The starting design is a nanobody set against the bleomycin resistance protein from Leeuwenhoekiella. Its CDR2 loop rests on a target helix and the neighbouring strand, while CDR3 follows that strand and reaches across the sheet.

Target sequence: MSASNTDYLAQIIPILPVKDVLEALEFYIKKLGFELVFIDEERQPRYAGIRRNNIALHLQWHEASEWEQDKNRPMLRIQVQGIENLYKKYQLMGVFHNHTSLEEKPWGTLEFAFYDPFKNGLIFYAEA

Starting nanobody: QVQLQESGGGLVQAGGSLRLSCAASGTIPGLYVMGWYRQAPGKEREFVAAIILKDIITYADSVKGRFTISRDNAKNTVYLQMNSLKPEDTAVYYCAVRLVRGRSERRYYYWGQGTQVTVSS

Folding the sequences together gives this model.
């Protein structure tokens, strides 16, 4: 058997639209435990990278006119180890909506979900 | 080249306090984060606290509420006030500068030499 294949897809990094990159960094770092990886400039950044464990996200500034209520925003499904502990942490951080709860789903996962301040959807799940 | 000089470590009883200082000198190319890490014997170096950009402050869960990071803007100096110290806080504490400019996923650190903190029970 020969294994000479030298190309493969190694990673995907979602790019999330945000109204304000500094505000997004505040949320993702302080509330969700991400760390800053890079940022294009300090005073009025338009692009930044963040990471928590193996999950990397980029944050891209979008101008104010896009924040009217008619734009679709990304939805991410993020697989988690230790989902009950993560749920408790985020609950304490006050990031949930009124109806957010840790629920078993008909397709065999345990999940909870909420939106970031910019309407990007974050679904955290684990196999039940 | 950046040089980092830590001070303030030592021996302290459980429940006590220490204040660590880290002065950065030399030229730092681009944007950066200053913070503190620690390493206990036989364990991996772990994050403690950082000041990101101007005023975003983050802490490891194990030190929240007990440790406070601050900065003297005029002196390029970062402090770590450590209160309510526990024996499990015993470690070598390292000051670090991490470059964050650009769009690179690479992480490049400048490290201090470390300062020993020992908390006796």
């Amino acid at each position: 058997m020969s294994a000479s294949n030298t190309d493969y897809l190694a990673q995907i990094i979602p790019i999330l639209p945000v109204k304000d990159v500094l505000e997004a960094l505040e949320f993702y770092i302080k509330k969700l435990g991400f760390e800053l990886v890079f940022i294009d400039e300090e005073r009025q950044p338009r692009y930044a990278g963040i990471r928590r464990n193996n999950i990397a996200l980029h944050l891209q500034w979008h101008e104010a006119s896009e924040w009217e209520q008619d734009k679709n925003r990304p939805m991410l499904r993020i697989q988690v180890q230790g989902i009950e502990n993560l749920y408790k942490k985020y609950q304490l951080m006050g990031v949930f909506h009124n109806h957010t709860s840790l629920e078993e789903k008909p397709w065999g996962t345990l999940e909870f979900a909420f939106y970031d301040p910019f309407k990007n959807g974050l679904i955290f799940y684990a196999e039940a | 080249q950046v040089q980092l000089q830590e001070s303030g470590g030592g021996l302290v009883q459980a429940g006590g306090s220490l204040r660590l200082s880290c002065a950065a000198s030399g030229t730092i190319p681009g944007l950066y984060v200053m913070g503190w890490y620690r390493q206990a014997p036989g364990k991996e170096r772990e994050f403690v606290a950082a000041i990101i950009l101007k005023d975003i402050i983050t802490y490891a869960d194990s030190v929240k509420g007990r440790f406070t990071i601050s900065r003297d803007n005029a002196k390029n100096t970062v402090y770590l006030q450590m209160n309510s110290l526990k024996p499990e806080d015993t470690a070598v504490y390292y000051c670090a500068v991490r470059l964050v400019r650009g769009r690179s996923e690479r992480r490049y650190y400048y490290w201090g030499q470390g300062t020993q903190v020992t908390v006796s029970s």

Numbering runs sequentially along each chain, without an antibody scheme. Binder I52, L53, I56 and T58 cover a largely hydrophobic patch including target L25, I29, L36 and I39. Binder V100 pairs its backbone with target I39, and binder R103 lies against target F38 and Y47. Binder E105 and R107 form salt bridges with target R51 and E35, respectively.

All structures and outcomes here are a structural model's predictions, plausible but untested by experiment. Each candidate is built from, and compared with, the best design so far, called the incumbent.

## Candidate 1: position 53

L53→Q makes the nanobody far less likely to bind, by the model. The leucine rests against target I39, whereas the glutamine variant cannot be placed reliably. Glutamine is similar in size but polar, so this spot probably needs a hydrophobic side chain. The starting design remains the incumbent.

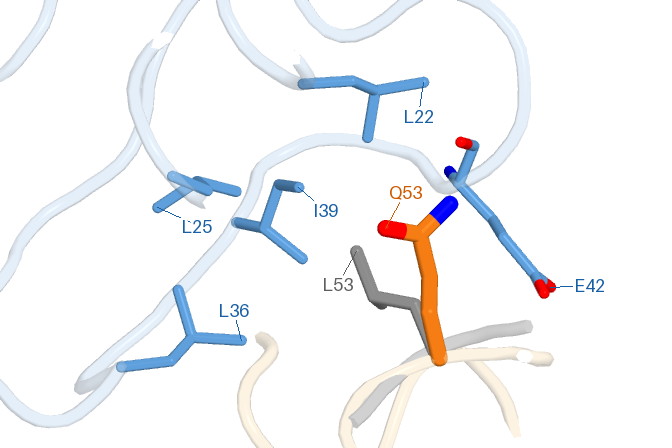
L53→Q overlaid on the incumbent's pose, with the old side chain gray, the new one orange and target residues, including L36, I39 and E42, blue. These views use one predicted model apiece and draw its polar contacts as dashes; the text follows the consensus of the predictions, so the two can differ.

## Candidate 2: positions 58, 102 and 103

T58→K + G102→S + R103→G comes out far behind in the prediction. In the incumbent, T58 meets target I29 and G102 grazes target F38 and I39. The variant has no dependable placement. Removing binder R103's side chain from the target's aromatic rings is a plausible cost, though any of the swaps could contribute.

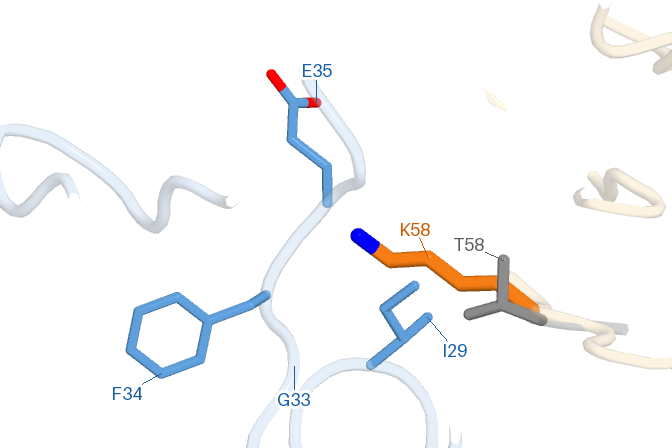
T58→K with target I29, G33, F34 and E35.

## Candidate 3: positions 101 to 103

R101→Y + G102→A + R103→L is far inferior by the score. Binder R101 and G102 only brush the target, leaving R103 as this stretch's main contact. Leucine may be a poor substitute for arginine beside aromatic rings, or alanine may restrict the loop. With no trustworthy new arrangement, both remain guesses.

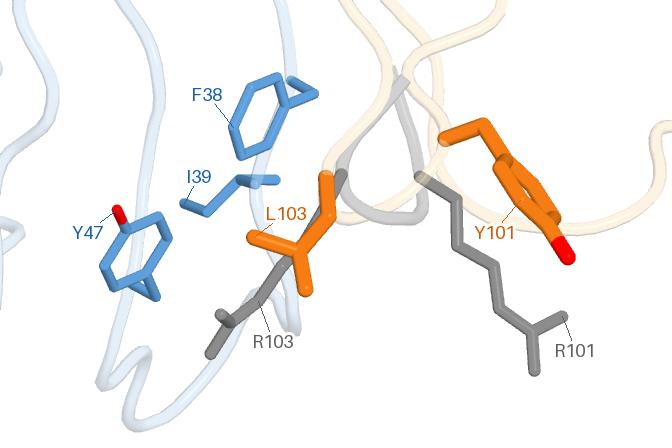
R103→L and R101→Y with target F38, I39 and Y47.

## Candidate 4: positions 52, 56 and 103

With I52→Y + I56→V + R103→E, the model finds binding much less likely and settles on no clear complex. Binder I52 normally fits against target I29 and L36, and binder I56 against target L25 and K30. Tyrosine might crowd the first site and valine underfill the second, while glutamate is generally a poor partner for aromatic faces.

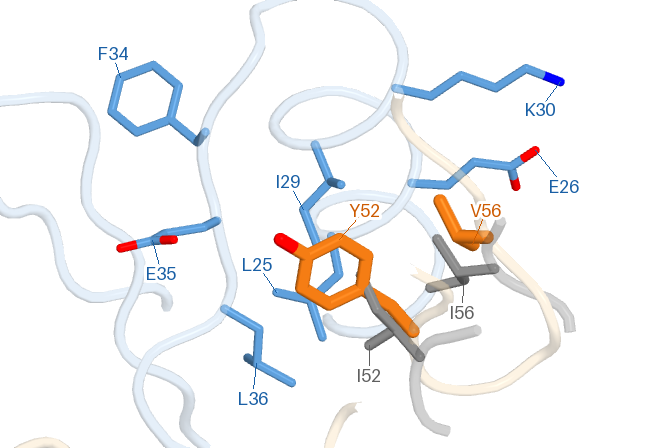
I52→Y and I56→V with target L25, I29, K30 and L36.

## Candidate 5: positions 54, 56 and 103

K54→R + I56→Y + R103→V falls far behind in the prediction. Binder K54 hardly reaches target E42, so suspicion falls more on the other swaps, which alter established contacts with the helix and aromatic pair. The variant's position is too uncertain to tell us more.

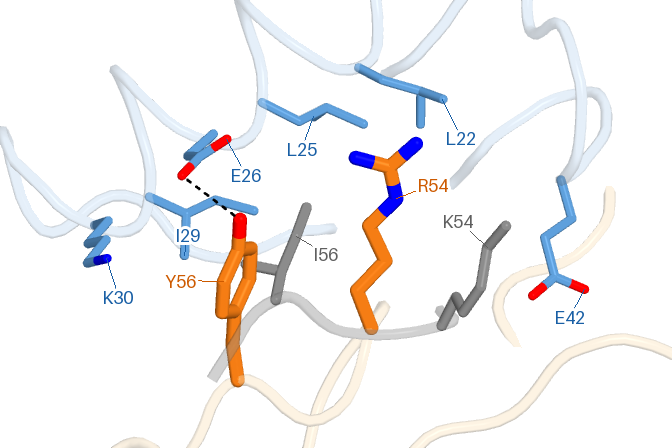
I56→Y and K54→R with target L25, K30 and E42.

## Candidate 6: position 107

R107→K finishes about level by the score. Lysine keeps the salt bridge to target E35 and avoids arginine's close approach to the positive target R51. Binder I56 also gains contact with target I29. These apparent benefits bring no clear advantage, and the swap is not carried forward.

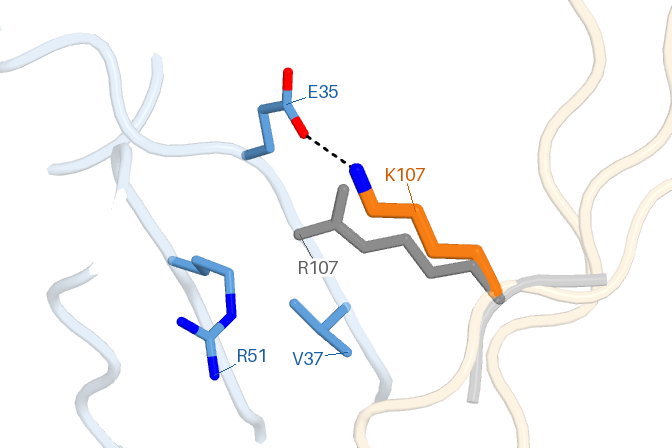
R107→K with target E35, V37 and R51.

## Candidate 7: positions 31, 58 and 101

L31→P + T58→N + R101→Q comes out ahead in the prediction. In CDR1, leucine lay against target E41 and E42, while proline meets I39 and E42. Binder N58 preserves the contact with target I29. Binder Q101 replaces a glancing touch on target I39 with a hydrogen bond to the backbone of target D40.

The new bond and the stiffer proline may both help secure the loops, but neither is tested alone. All three swaps enter the new incumbent.

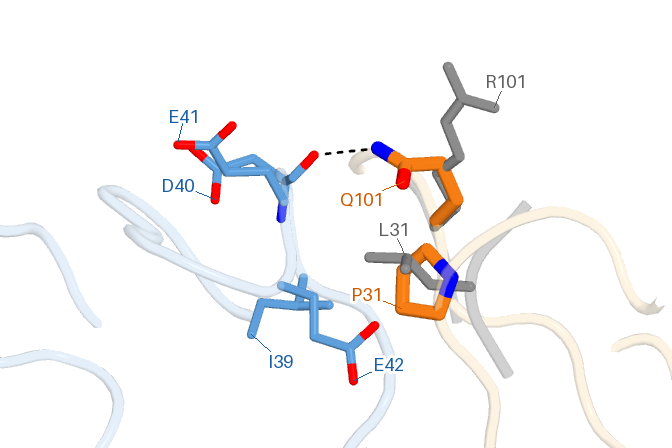
L31→P and R101→Q with target I39, D40, E41 and E42.

## Candidate 8: positions 100, 102 and 104

V100→T + G102→F + S104→W is much less likely to bind, by the model. In the incumbent, V100 and G102 both make backbone hydrogen bonds with target I39, and binder S104 skims target V37 and F38. No reliable complex emerges for the variant. Adding a hydroxyl and two bulky side chains could disrupt this close backbone pairing.

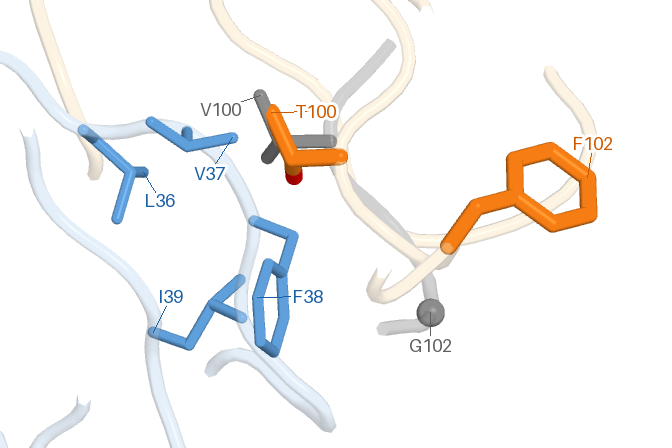
V100→T and G102→F with target L36, V37, F38 and I39.

## Candidate 9: positions 31, 52 and 56

For P31→L + I52→L + I56→R, the score is far inferior, and the model cannot position the nanobody with confidence. The swaps undo the recent proline, reshape the contact with target I29 and L36, and introduce a positive charge near target K30. Repulsion and poorer fit are both reasonable suspects.

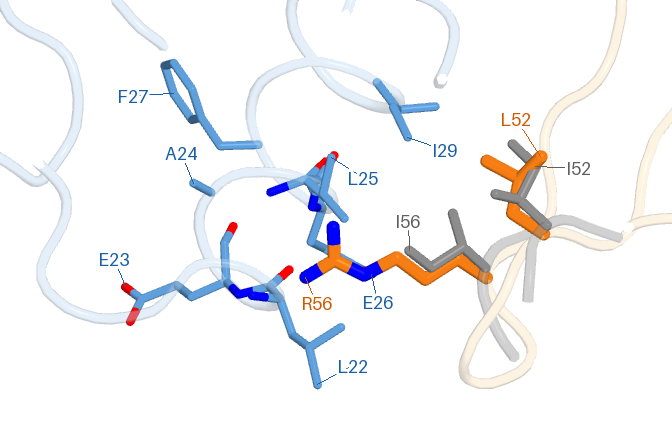
I56→R and I52→L overlaid on the incumbent's pose, with target L22, L25, E26 and I29.

## Candidate 10: positions 56, 57 and 107

I56→L + I57→L + R107→Q is superior by the score and becomes the incumbent. Binder residue 56 shifts from target L25 and K30 to E26, I29 and K30, while binder residue 57 still only grazes target K30. Binder K54 gains a hydrogen bond from its backbone to target E42.

Binder Q107 gives up the salt bridge, merely brushing target E35 and V37. That bridge is evidently dispensable here, perhaps because a better-seated CDR2 compensates.

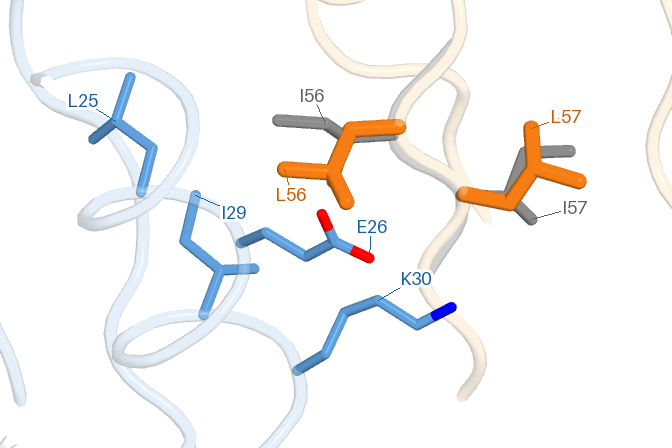
I56→L and I57→L with target L25, E26, I29 and K30.

## Candidate 11: position 98

R98→K makes binding more likely, by the model. Lysine retains arginine's hydrogen bond to the backbone of target L36 and adds a salt bridge with target E35. Elsewhere, binder V100 gains contact with target F38, and binder L56 loses target I29.

This single swap earns the credit, probably by giving target E35 a charged partner again. It is carried into the incumbent.

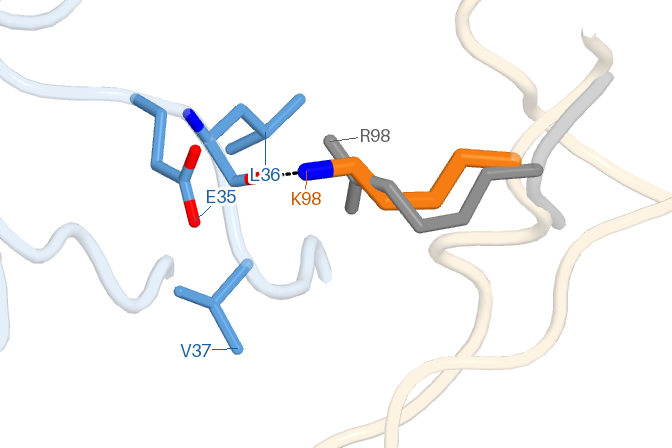
R98→K with target E35, L36 and V37.

## Candidate 12: positions 52, 57 and 107

I52→F + L57→F + Q107→E lands far behind in the prediction, with no credible placement. Phenylalanine may be too large for isoleucine's seat on target I29 and L36, and glutamate may repel target E35. Binder L57 has little contact to lose, though its swap cannot be cleared.

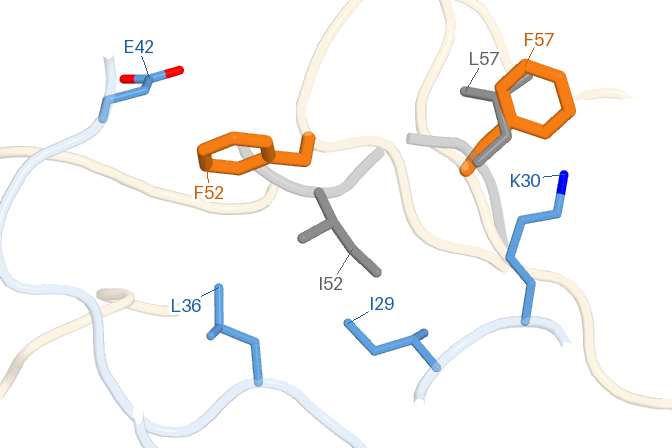
I52→F and L57→F overlaid on the incumbent's pose, with target I29, K30 and L36.

## Candidate 13: positions 56, 58 and 103

L56→F + N58→A + R103→Y is inferior by the score. Both new rings keep their predecessors' partners, with binder F56 adding target L25 and binder Y103 adding target D40. However, alanine loses target I29, and binder K54's backbone bond to target E42 disappears. Those losses may outweigh the added contacts.

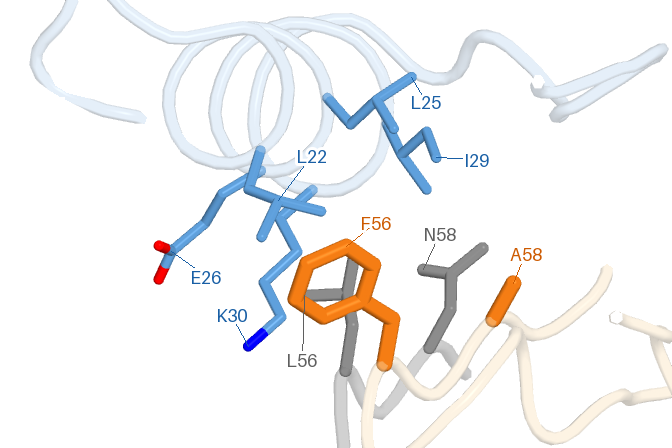
L56→F and N58→A with target L25, E26, I29 and K30.

## Candidate 14: positions 53, 58 and 102

After L53→I + N58→M + G102→P, binding is far less likely, by the model. Binder residue 53 keeps target I39 but trades L36 and E42 for L22. Methionine keeps target I29 and adds K30. Proline touches target D40 but loses glycine's backbone bond to target I39, plausibly because it is rigid and lacks an amide hydrogen.

Binder K54 also loses its bond to target E42, and binder E105 its bridge to target R51, suggesting that the disturbance spreads along both loops.

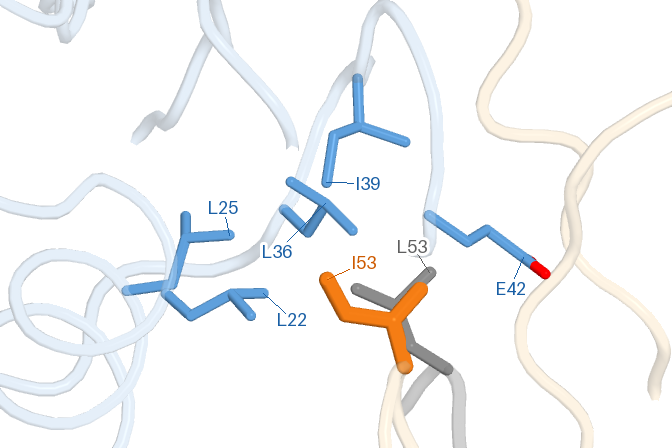
L53→I with target L22, L36, I39 and E42.

## Candidate 15: positions 56, 100 and 105

L56→V + V100→M + E105→K trails far behind in the prediction and yields no convincing complex. Binder E105 normally pairs with target R51 and hydrogen-bonds to target H58, so lysine could turn attraction into repulsion. Methionine might also crowd target L36, V37 and F38, while valine may fall short of target E26 and K30.

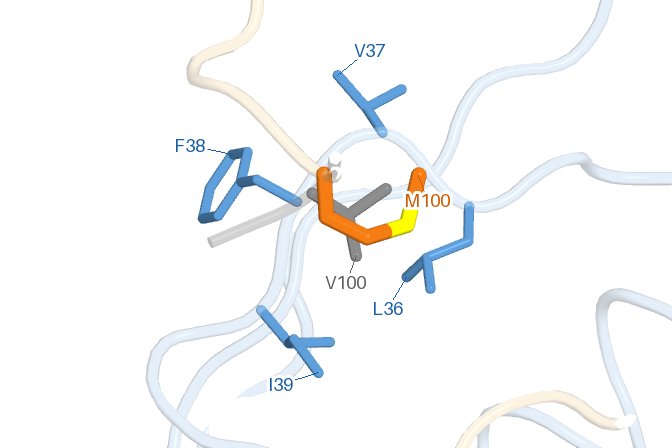
V100→M with target L36, V37, F38 and I39.

## The resulting design

Candidate 11 is the best overall, carrying L31→P + I56→L + I57→L + T58→N + R98→K + R101→Q + R107→Q. It comes out far ahead of the start in the prediction, although confidence in its interface is only moderate.

Final nanobody: QVQLQESGGGLVQAGGSLRLSCAASGTIPGPYVMGWYRQAPGKEREFVAAIILKDLLNYADSVKGRFTISRDNAKNTVYLQMNSLKPEDTAVYYCAVKLVQGRSERQYYYWGQGTQVTVSS

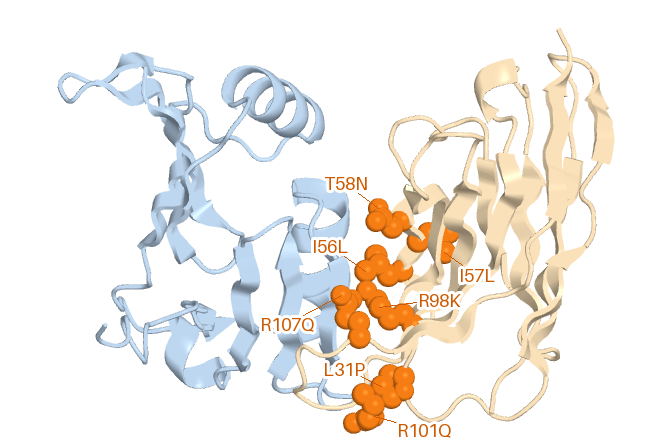
The final complex, with the target pale blue, the binder pale orange and side chains that differ from the start as orange spheres.

## What this target wants

The predictions favor medium-sized aliphatic side chains on the target's helix and adjoining strand: isoleucine at binder position 52 and leucine at 53 and 56, flanked by P31 and N58. Along the strand, they favor compact V100 and G102 pairing with the backbone of target I39, and glutamine at binder 101 reaching the backbone of target D40.

Lysine at binder 98, engaging target E35 and L36, is the only gain traced to a single swap. The favored designs also keep binder R103 against target F38 and Y47, and binder E105 beside target R51 and H58. Binder position 107 need not be positive.

The clearest thing to avoid is polar glutamine at binder 53. More tentatively, since these swaps come in groups, the predictions disfavor replacing binder I52, V100 or R103, putting bulk or proline at 102, and placing like charges opposite target K30, E35 or R51.